The nanobody covers a surface of the PadR N-terminal domain-containing transcription regulator from the Terrabacteria group that combines the N-terminal tail, the end of one helix with the loop that follows it, and the face of a later helix. The surface offers exposed backbone, small and aliphatic side chains, and a few charged groups. All structures and binding effects described here are computed, so they are plausible estimates and not measurements.

Target sequence: MARTMSEPTYFILAALLDGPSHGYGVIKLAEQESGGRVRLAVGTLYGALDRLAGAGLVELDREETVQGRPRRYYRITPAGREAVTAEAERMRQAARAVTRRISPRTAQA

Starting nanobody sequence: QLQLVESGGGLVQAGGSMRLSCAASRNVGTYIMGWHRQAPGKQRELVAKIFYGATKYADSVKGRFTISRDNTKNTVYLQMNSLKVEDTAVYYCAATDVEGRKTYWGQGTQVTVSS

Predicted complex (target, then binder):
Amino acid sequence: MARTMSEPTYFILAALLDGPSHGYGVIKLAEQESGGRVRLAVGTLYGALDRLAGAGLVELDREETVQGRPRRYYRITPAGREAVTAEAERMRQAARAVTRRISPRTAQA
Amino acid sequence: QLQLVESGGGLVQAGGSMRLSCAASRNVGTYIMGWHRQAPGKQRELVAKIFYGATKYADSVKGRFTISRDNTKNTVYLQMNSLKVEDTAVYYCAATDVEGRKTYWGQGTQVTVSS
């Protein structure tokens, strides 16, 4: 069976669709957008970002100093947008397979 | 499980070209697809990988090799141009999930570049 994109990976990429974000911003958006299901530890997030960067789906946007500490901003690449969009479509199709069978209305077609 | 079968290897003269194919037993659109190679006595090394529109190449092959995919055939290709004796190796197709936890490997195909 082909392995699908994990929910944490999906929401990390989704968090970057509106522009670059730093790690804490990604964690906050992923939790909000997932309805609380995706709660990322900082170490887990940076491991995932490194892996996604190696895959070409995200990249470092800039690094700046905030209160004496480096803060890295990441952005989604065009390939990353393609990947998360494809996964969103796969989920829509999967959802339709169920909803069309349990919906009693004439919306089926 | 996912099975990968390489083909297209063989003997070629330096400066020549060759195209490798990797046929997957099922859809691999959600996998990072790649080619690796292993010369005798050396460690296996990444040659090229592709995931959606993103590609990456080893410095030693950049500009000479091109990875591509045909989603309708579940097939990944490696076009190798301007071949050098140093490119002689067994070439392996690999499929890695986006989480990086599991890699499936093909059996390999021998590429021999003669001077």

Numbering is sequential along each chain, with no antibody scheme applied. In the starting design, CDR1 meets the tail, where binder T30 hydrogen-bonds to the backbone of target R3 and binder Y31 lies against A2. In CDR2, K49 bonds to the backbone of target G54, while F51 and A54 rest on target L57 and G56. Binder Y52 covers target E82, A83 and A86, and the backbone of binder G53 bonds to E82. In CDR3, D97 contacts target R3, and E99 bonds to target S6, T9 and R51. Each variant is built on and compared with the template, meaning the best design so far.

F51H+E99D is predicted to bind more tightly than the starting design. Binder H51 keeps the contact with target L57 and adds a hydrogen bond to the backbone of A55, which a phenyl ring cannot make. The shorter D99 retains the bonds to target S6 and T9 and also engages the S6 backbone. Elsewhere, binder Y31 and V98 gain contacts with target R3 and M5, binder Y52 trades A86 for A79, and G53 loses its bond to E82. Either substitution could account for the gain, and both enter the template.

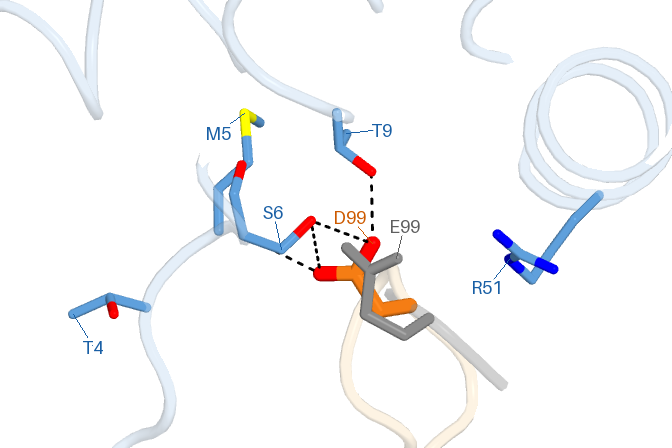
E99D near target S6, T9 and R51, with the old side chain in gray, the new one in orange and target residues in blue. Only one of the repeated predictions is pictured each time, with dashes for its possible hydrogen bonds; a bond that most other predictions lack is treated as absent in the text.

With T96S, predicted binding is improved. Neither threonine nor serine at this CDR3 position makes a lasting contact with the target, and the contact between binder Y31 and target R3 fades, so the interface does not explain the gain. S96 is carried forward.

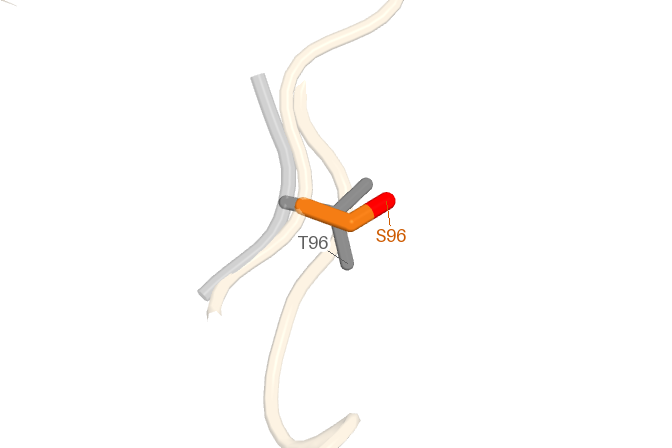
T96S, with no target residue close enough to be drawn.

H51Y leaves predicted binding about unchanged. The tyrosine gives up the hydrogen bond to the backbone of target A55 but lies against A83 as well as L57, while binder I32 and V98 lose their contacts with A55 and L57. The added packing may offset these losses, which suggests that the histidine's bond is replaceable. The template keeps H51.

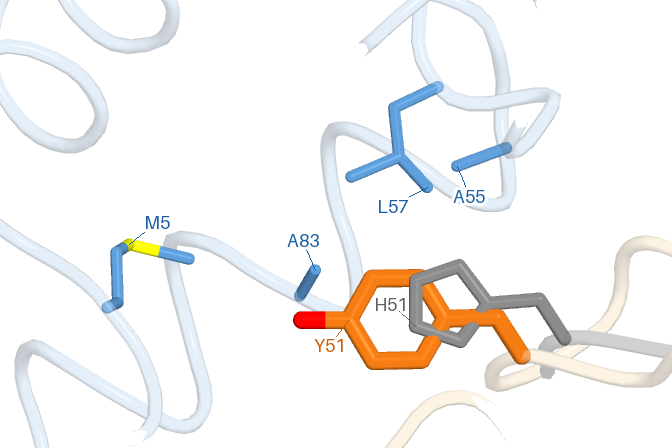
H51Y among target M5, A55, L57 and A83.

Y31F+V98L is predicted to weaken binding sharply. Binder Y31 only grazes target R3, and F31 has no stable partner. In CDR3, V98 sits against target M5 and L57 and bonds through its backbone to R51. L98 keeps L57 and reaches L52, but loses M5 and the R51 bond, and the backbone of neighbouring D99 also releases R51. The longer side chain may displace the loop, although the missing tyrosine hydroxyl could also matter.

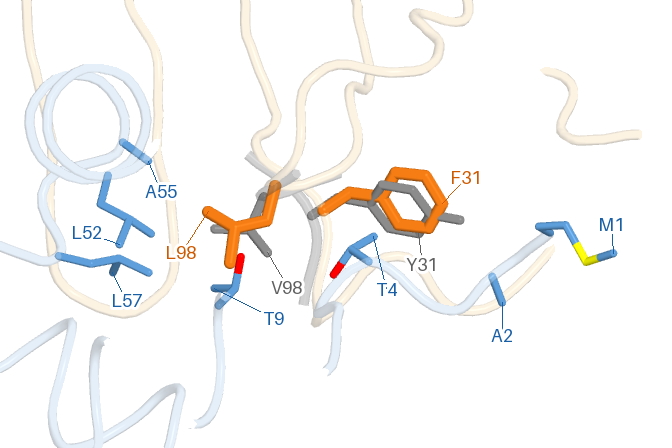
Y31F+V98L with target residues including A2, T4, L52 and L57.

A54H underperforms the template by a wide margin in silico. Binder A54 lies at the edge of contact with target G56 and A79. Histidine settles against G56, but binder H51 loses its bond to the A55 backbone. Since H51Y loses that bond at no evident cost, a broader disturbance of CDR2 by the added bulk is the likelier cause.

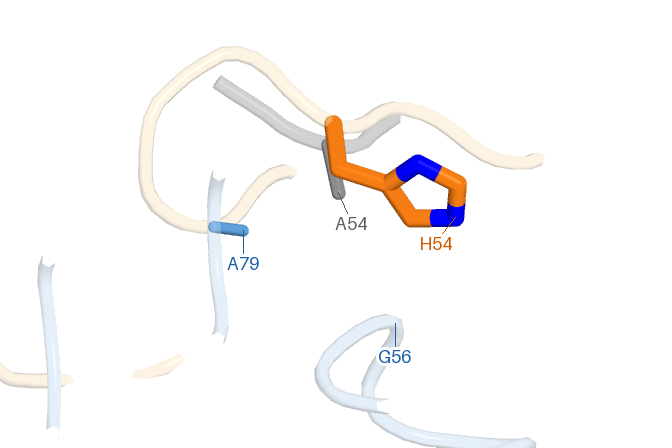
A54H beside target G56 and A79.

Predicted binding is reduced for H51V+R101N. Binder V51 still touches target L57, but its side chain cannot bond to A55. In CDR3, R101 lies along target R3 despite their shared positive charge and bonds to the T4 backbone, whereas N101 holds neither contact. Valine may be too small to compensate as tyrosine appears to, but this variant does not separate the two substitutions.

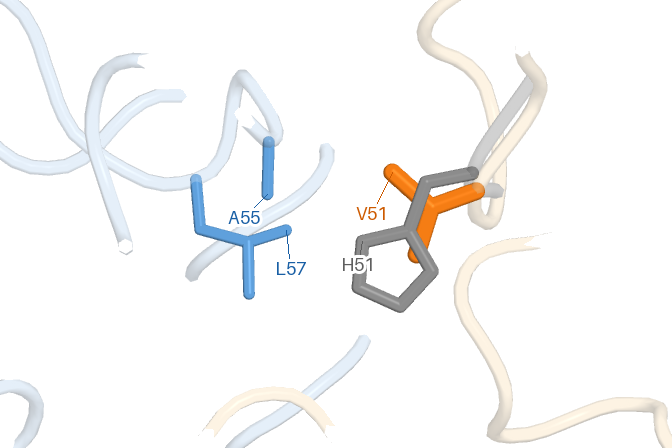
H51V next to target A55 and L57.

I32F+H51M is predicted to bind far more weakly. In the template, I32 of CDR1 rests on target A55, the same residue whose backbone bonds to binder H51. The variant cannot be placed reliably on the target, so its contacts are unknown. Crowding by phenylalanine and loss of the ring at position 51 are both possible causes.

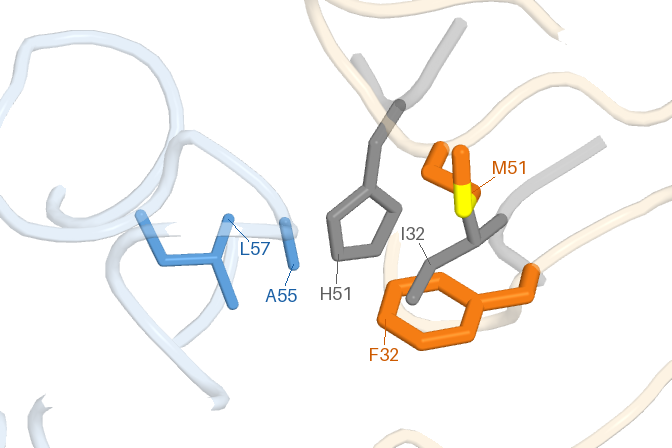
I32F+H51M around target A55 and L57.

G100W underperforms in silico. Binder G100 makes only glancing contact with target R51, and the tryptophan finds no lasting partner. The adjacent D99 loses its backbone bond to R51, although binder T30 gains a bond to target T4. Glycine may allow a CDR3 turn that a bulky residue distorts.

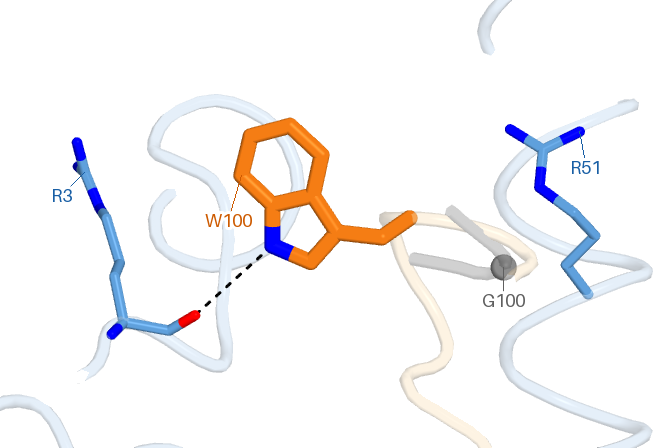
G100W with target R3 and R51.

For I32W, predicted binding is greatly reduced. The variant has no dependable bound arrangement to compare with the isoleucine's contact on target A55. Both variants with an aromatic residue at binder position 32 fare poorly, and this one has no second substitution, suggesting that the space over A55 is too tight for a large ring.

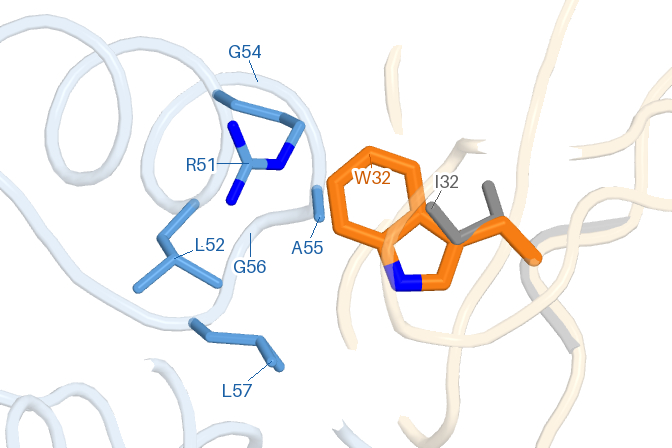
I32W laid onto the template's pose, near target G54, A55, G56 and L57.

R101H performs about as well as the template in silico. Histidine gives up the arginine's contact with target R3 and its bond to the T4 backbone, but also removes a close pairing of positive charges. These effects may cancel, or the contacts may simply contribute little. R101 stays in the template.

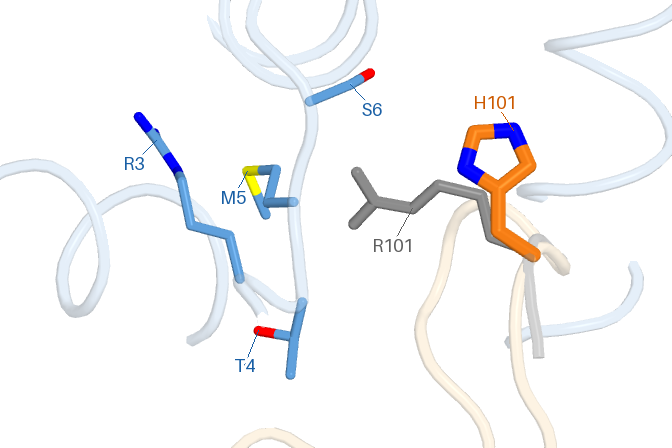
R101H alongside target R3, T4, M5 and S6.

K49H is predicted to weaken binding severely. Binder K49 donates a hydrogen bond to the backbone of target G54 at the end of a helix, where exposed carbonyls generally suit a positive group. The variant's position on the target is uncertain, but a shorter, mostly neutral histidine probably cannot supply the same reach or charge.

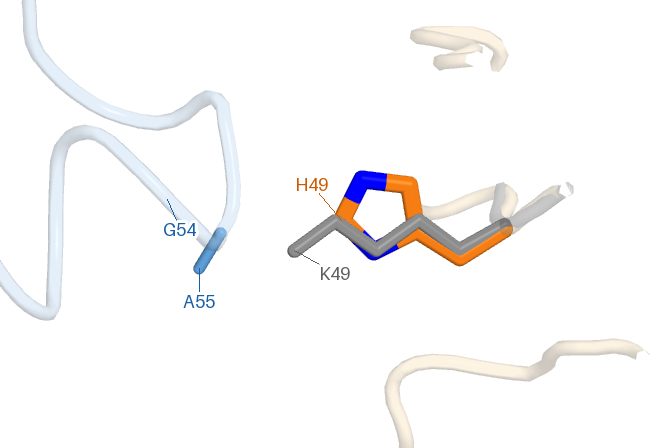
K49H superposed on the template's pose, beside target G54 and A55.

D99N is predicted to bind much more weakly. Binder D99 bonds to the side chain and backbone of target S6 and to T9, and it engages R51 through both a backbone bond and a salt bridge. No trustworthy complex emerges for the variant. Because asparagine is nearly the same size, the result points to the charge and hydrogen-bond acceptors of the carboxylate.

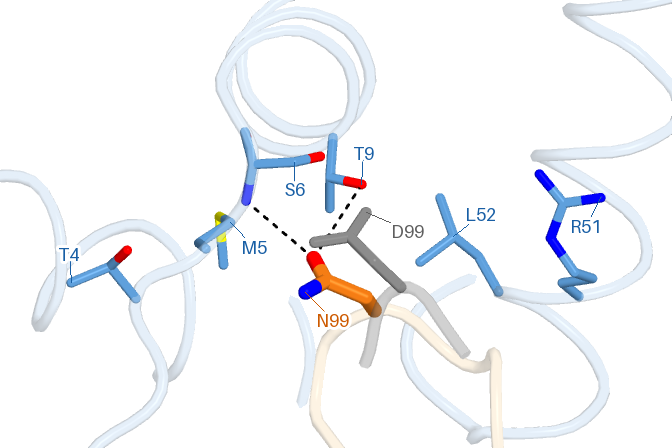
D99N with target residues including S6, T9 and R51.

Y52L falls far below the template in predicted binding. Binder Y52 spreads across target A79, E82 and A83, where the alanines leave a fairly flat helical face. Leucine's contacts cannot be assigned with confidence, but a branched side chain plausibly covers this face less well than a broad ring.

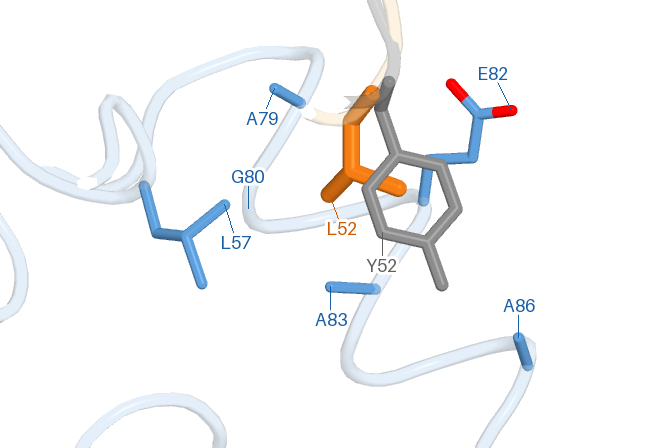
Y52L laid onto the template's pose, facing target A79, E82, A83 and A86.

R101E is predicted to weaken binding. Although an acid might seem suited to target R3, E101 forms no persistent contact. Binder V98 and D99 also lose their packing against target M5 and S6. As R101H tolerates the loss of the arginine's contacts, the cost more likely comes from disturbing CDR3, perhaps through repulsion from the binder's own D97 and D99.

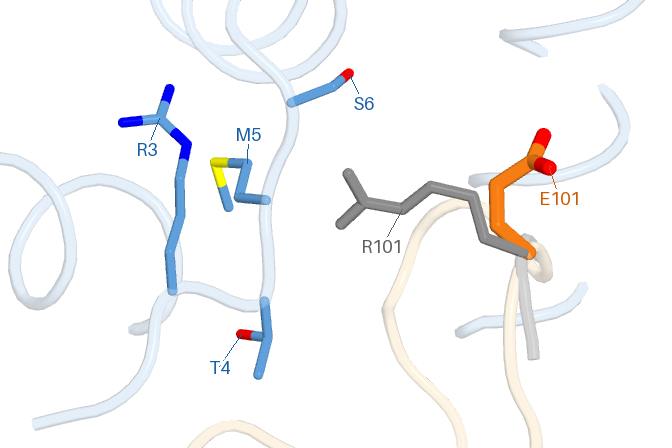
R101E near target R3, T4, M5 and S6.

G53W+D99E strongly underperforms in silico. Binder G53 only brushes target A79 and E82, while D99 holds the network around S6, T9 and R51, and the variant has no well-defined placement. Tryptophan may crowd the helix, and glutamate may fit the network less closely. The starting design does dock with E99, which casts suspicion on the tryptophan without isolating it.

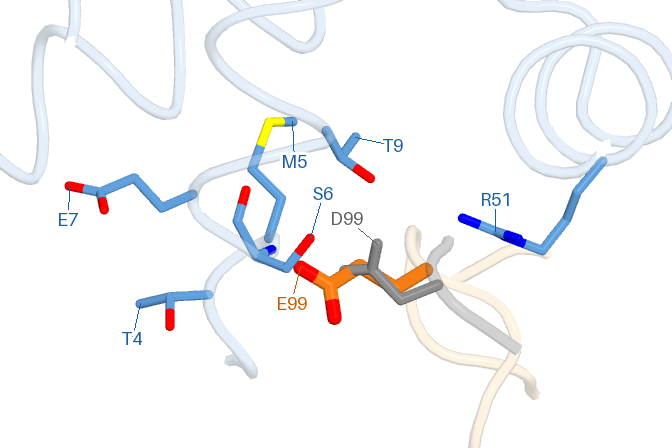
D99E superposed on the template's pose, near target S6, E7, T9 and R51.

With D99Q, predicted binding drops steeply. Glutamine both removes the charge and lengthens the side chain that bonds to target S6 and T9, and the resulting complex is too uncertain to interpret. Together with D99N, this suggests that an amide cannot stand in for the acid.

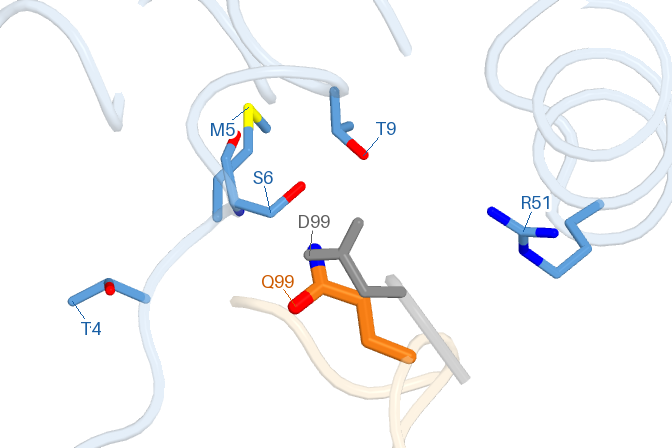
D99Q among target T4, M5, S6, T9 and R51.

G53S outperforms the template in silico. Where glycine scarcely reaches the helix, binder S53 hydrogen-bonds to the backbone of target A79 and bonds to E82 through both its side chain and its backbone. A small hydroxyl group appears to bridge the gap without crowding it. S53 joins the template.

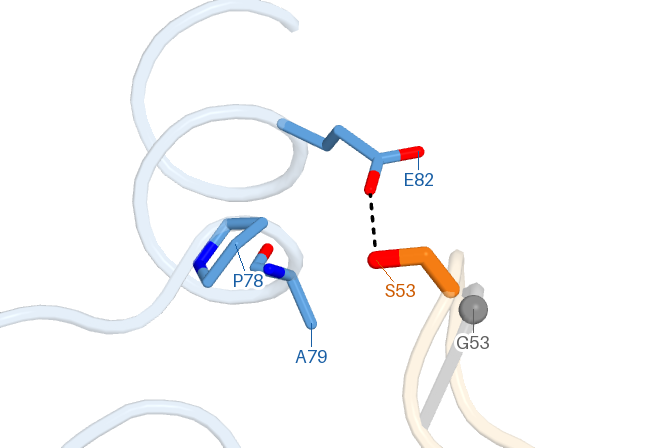
G53S beside target P78, A79 and E82.

Predicted binding is essentially unchanged by T30N. Binder T30 has only marginal contact with target R3, whereas N30 bonds to the A2 backbone and engages T4. Binder Y31 and D97 also pick up T4, and Y52 reaches target A86. In exchange, binder R26 loses its bond to target M1, D97 leaves R3, and R101 no longer sits close to that residue's charge. The tail seems to swap one set of contacts for a comparable one, and the template keeps T30.

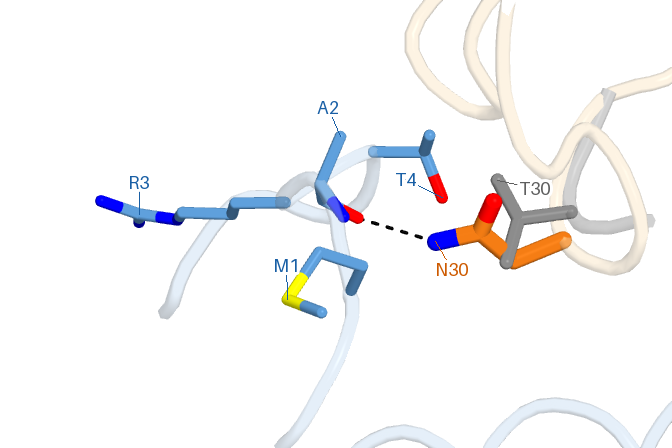
T30N with target M1, A2, R3 and T4.

S53T is predicted to bind more weakly. Threonine preserves the bond to the backbone of target A79 but loses the bonds to E82. At the tail, binder T30 gains contact with target T4, while R26 loses its bond to M1 and D97 its contact with R3. The extra methyl group probably disrupts the geometry that lets serine reach E82.

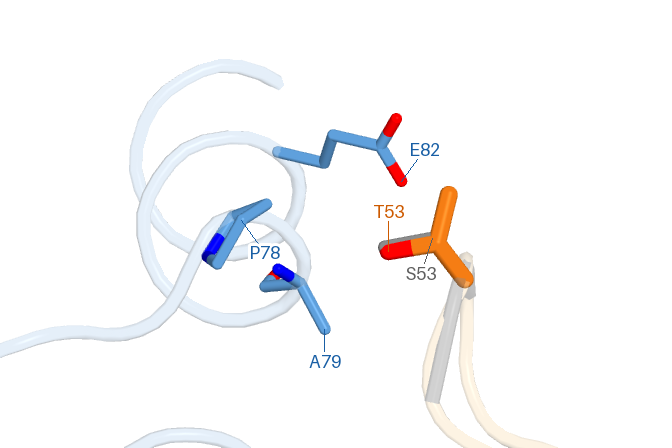
S53T next to target P78, A79 and E82.

The best design overall is F51H+G53S+T96S+E99D. It is predicted to bind far more tightly than the starting design, and its interface is modelled with moderate confidence.

Final nanobody sequence: QLQLVESGGGLVQAGGSMRLSCAASRNVGTYIMGWHRQAPGKQRELVAKIHYSATKYADSVKGRFTISRDNTKNTVYLQMNSLKVEDTAVYYCAASDVDGRKTYWGQGTQVTVSS

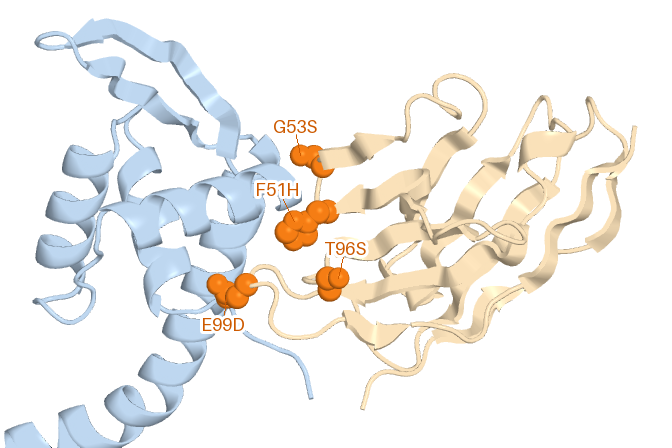
The whole final complex, with the target in pale blue, the binder in pale orange and the side chains that differ from the start as orange spheres.

Against this target, the predictions favor a binder whose CDR2 and CDR3 carry the interface, with polar groups fitted closely to exposed backbone. In CDR3, they favor aspartate at 99 for target S6, T9 and R51, flanked by valine at 98 against M5 and L57 and by glycine at 100, although the evidence for valine comes from a paired substitution. Serine at 96 helps for reasons the contacts do not show. In CDR2, they favor lysine at 49 for the backbone of target G54, histidine or tyrosine at 51 over L57, tyrosine at 52 across the helical face, and serine at 53 for A79 and E82.

Binder positions 30 and 101, which face the tail, accept asparagine and histidine respectively with no predicted gain. The predictions argue against large rings at binder positions 32, 54 and 100, an amide at 99, histidine at 49, leucine at 52, glutamate at 101, and probably anything larger than serine at 53.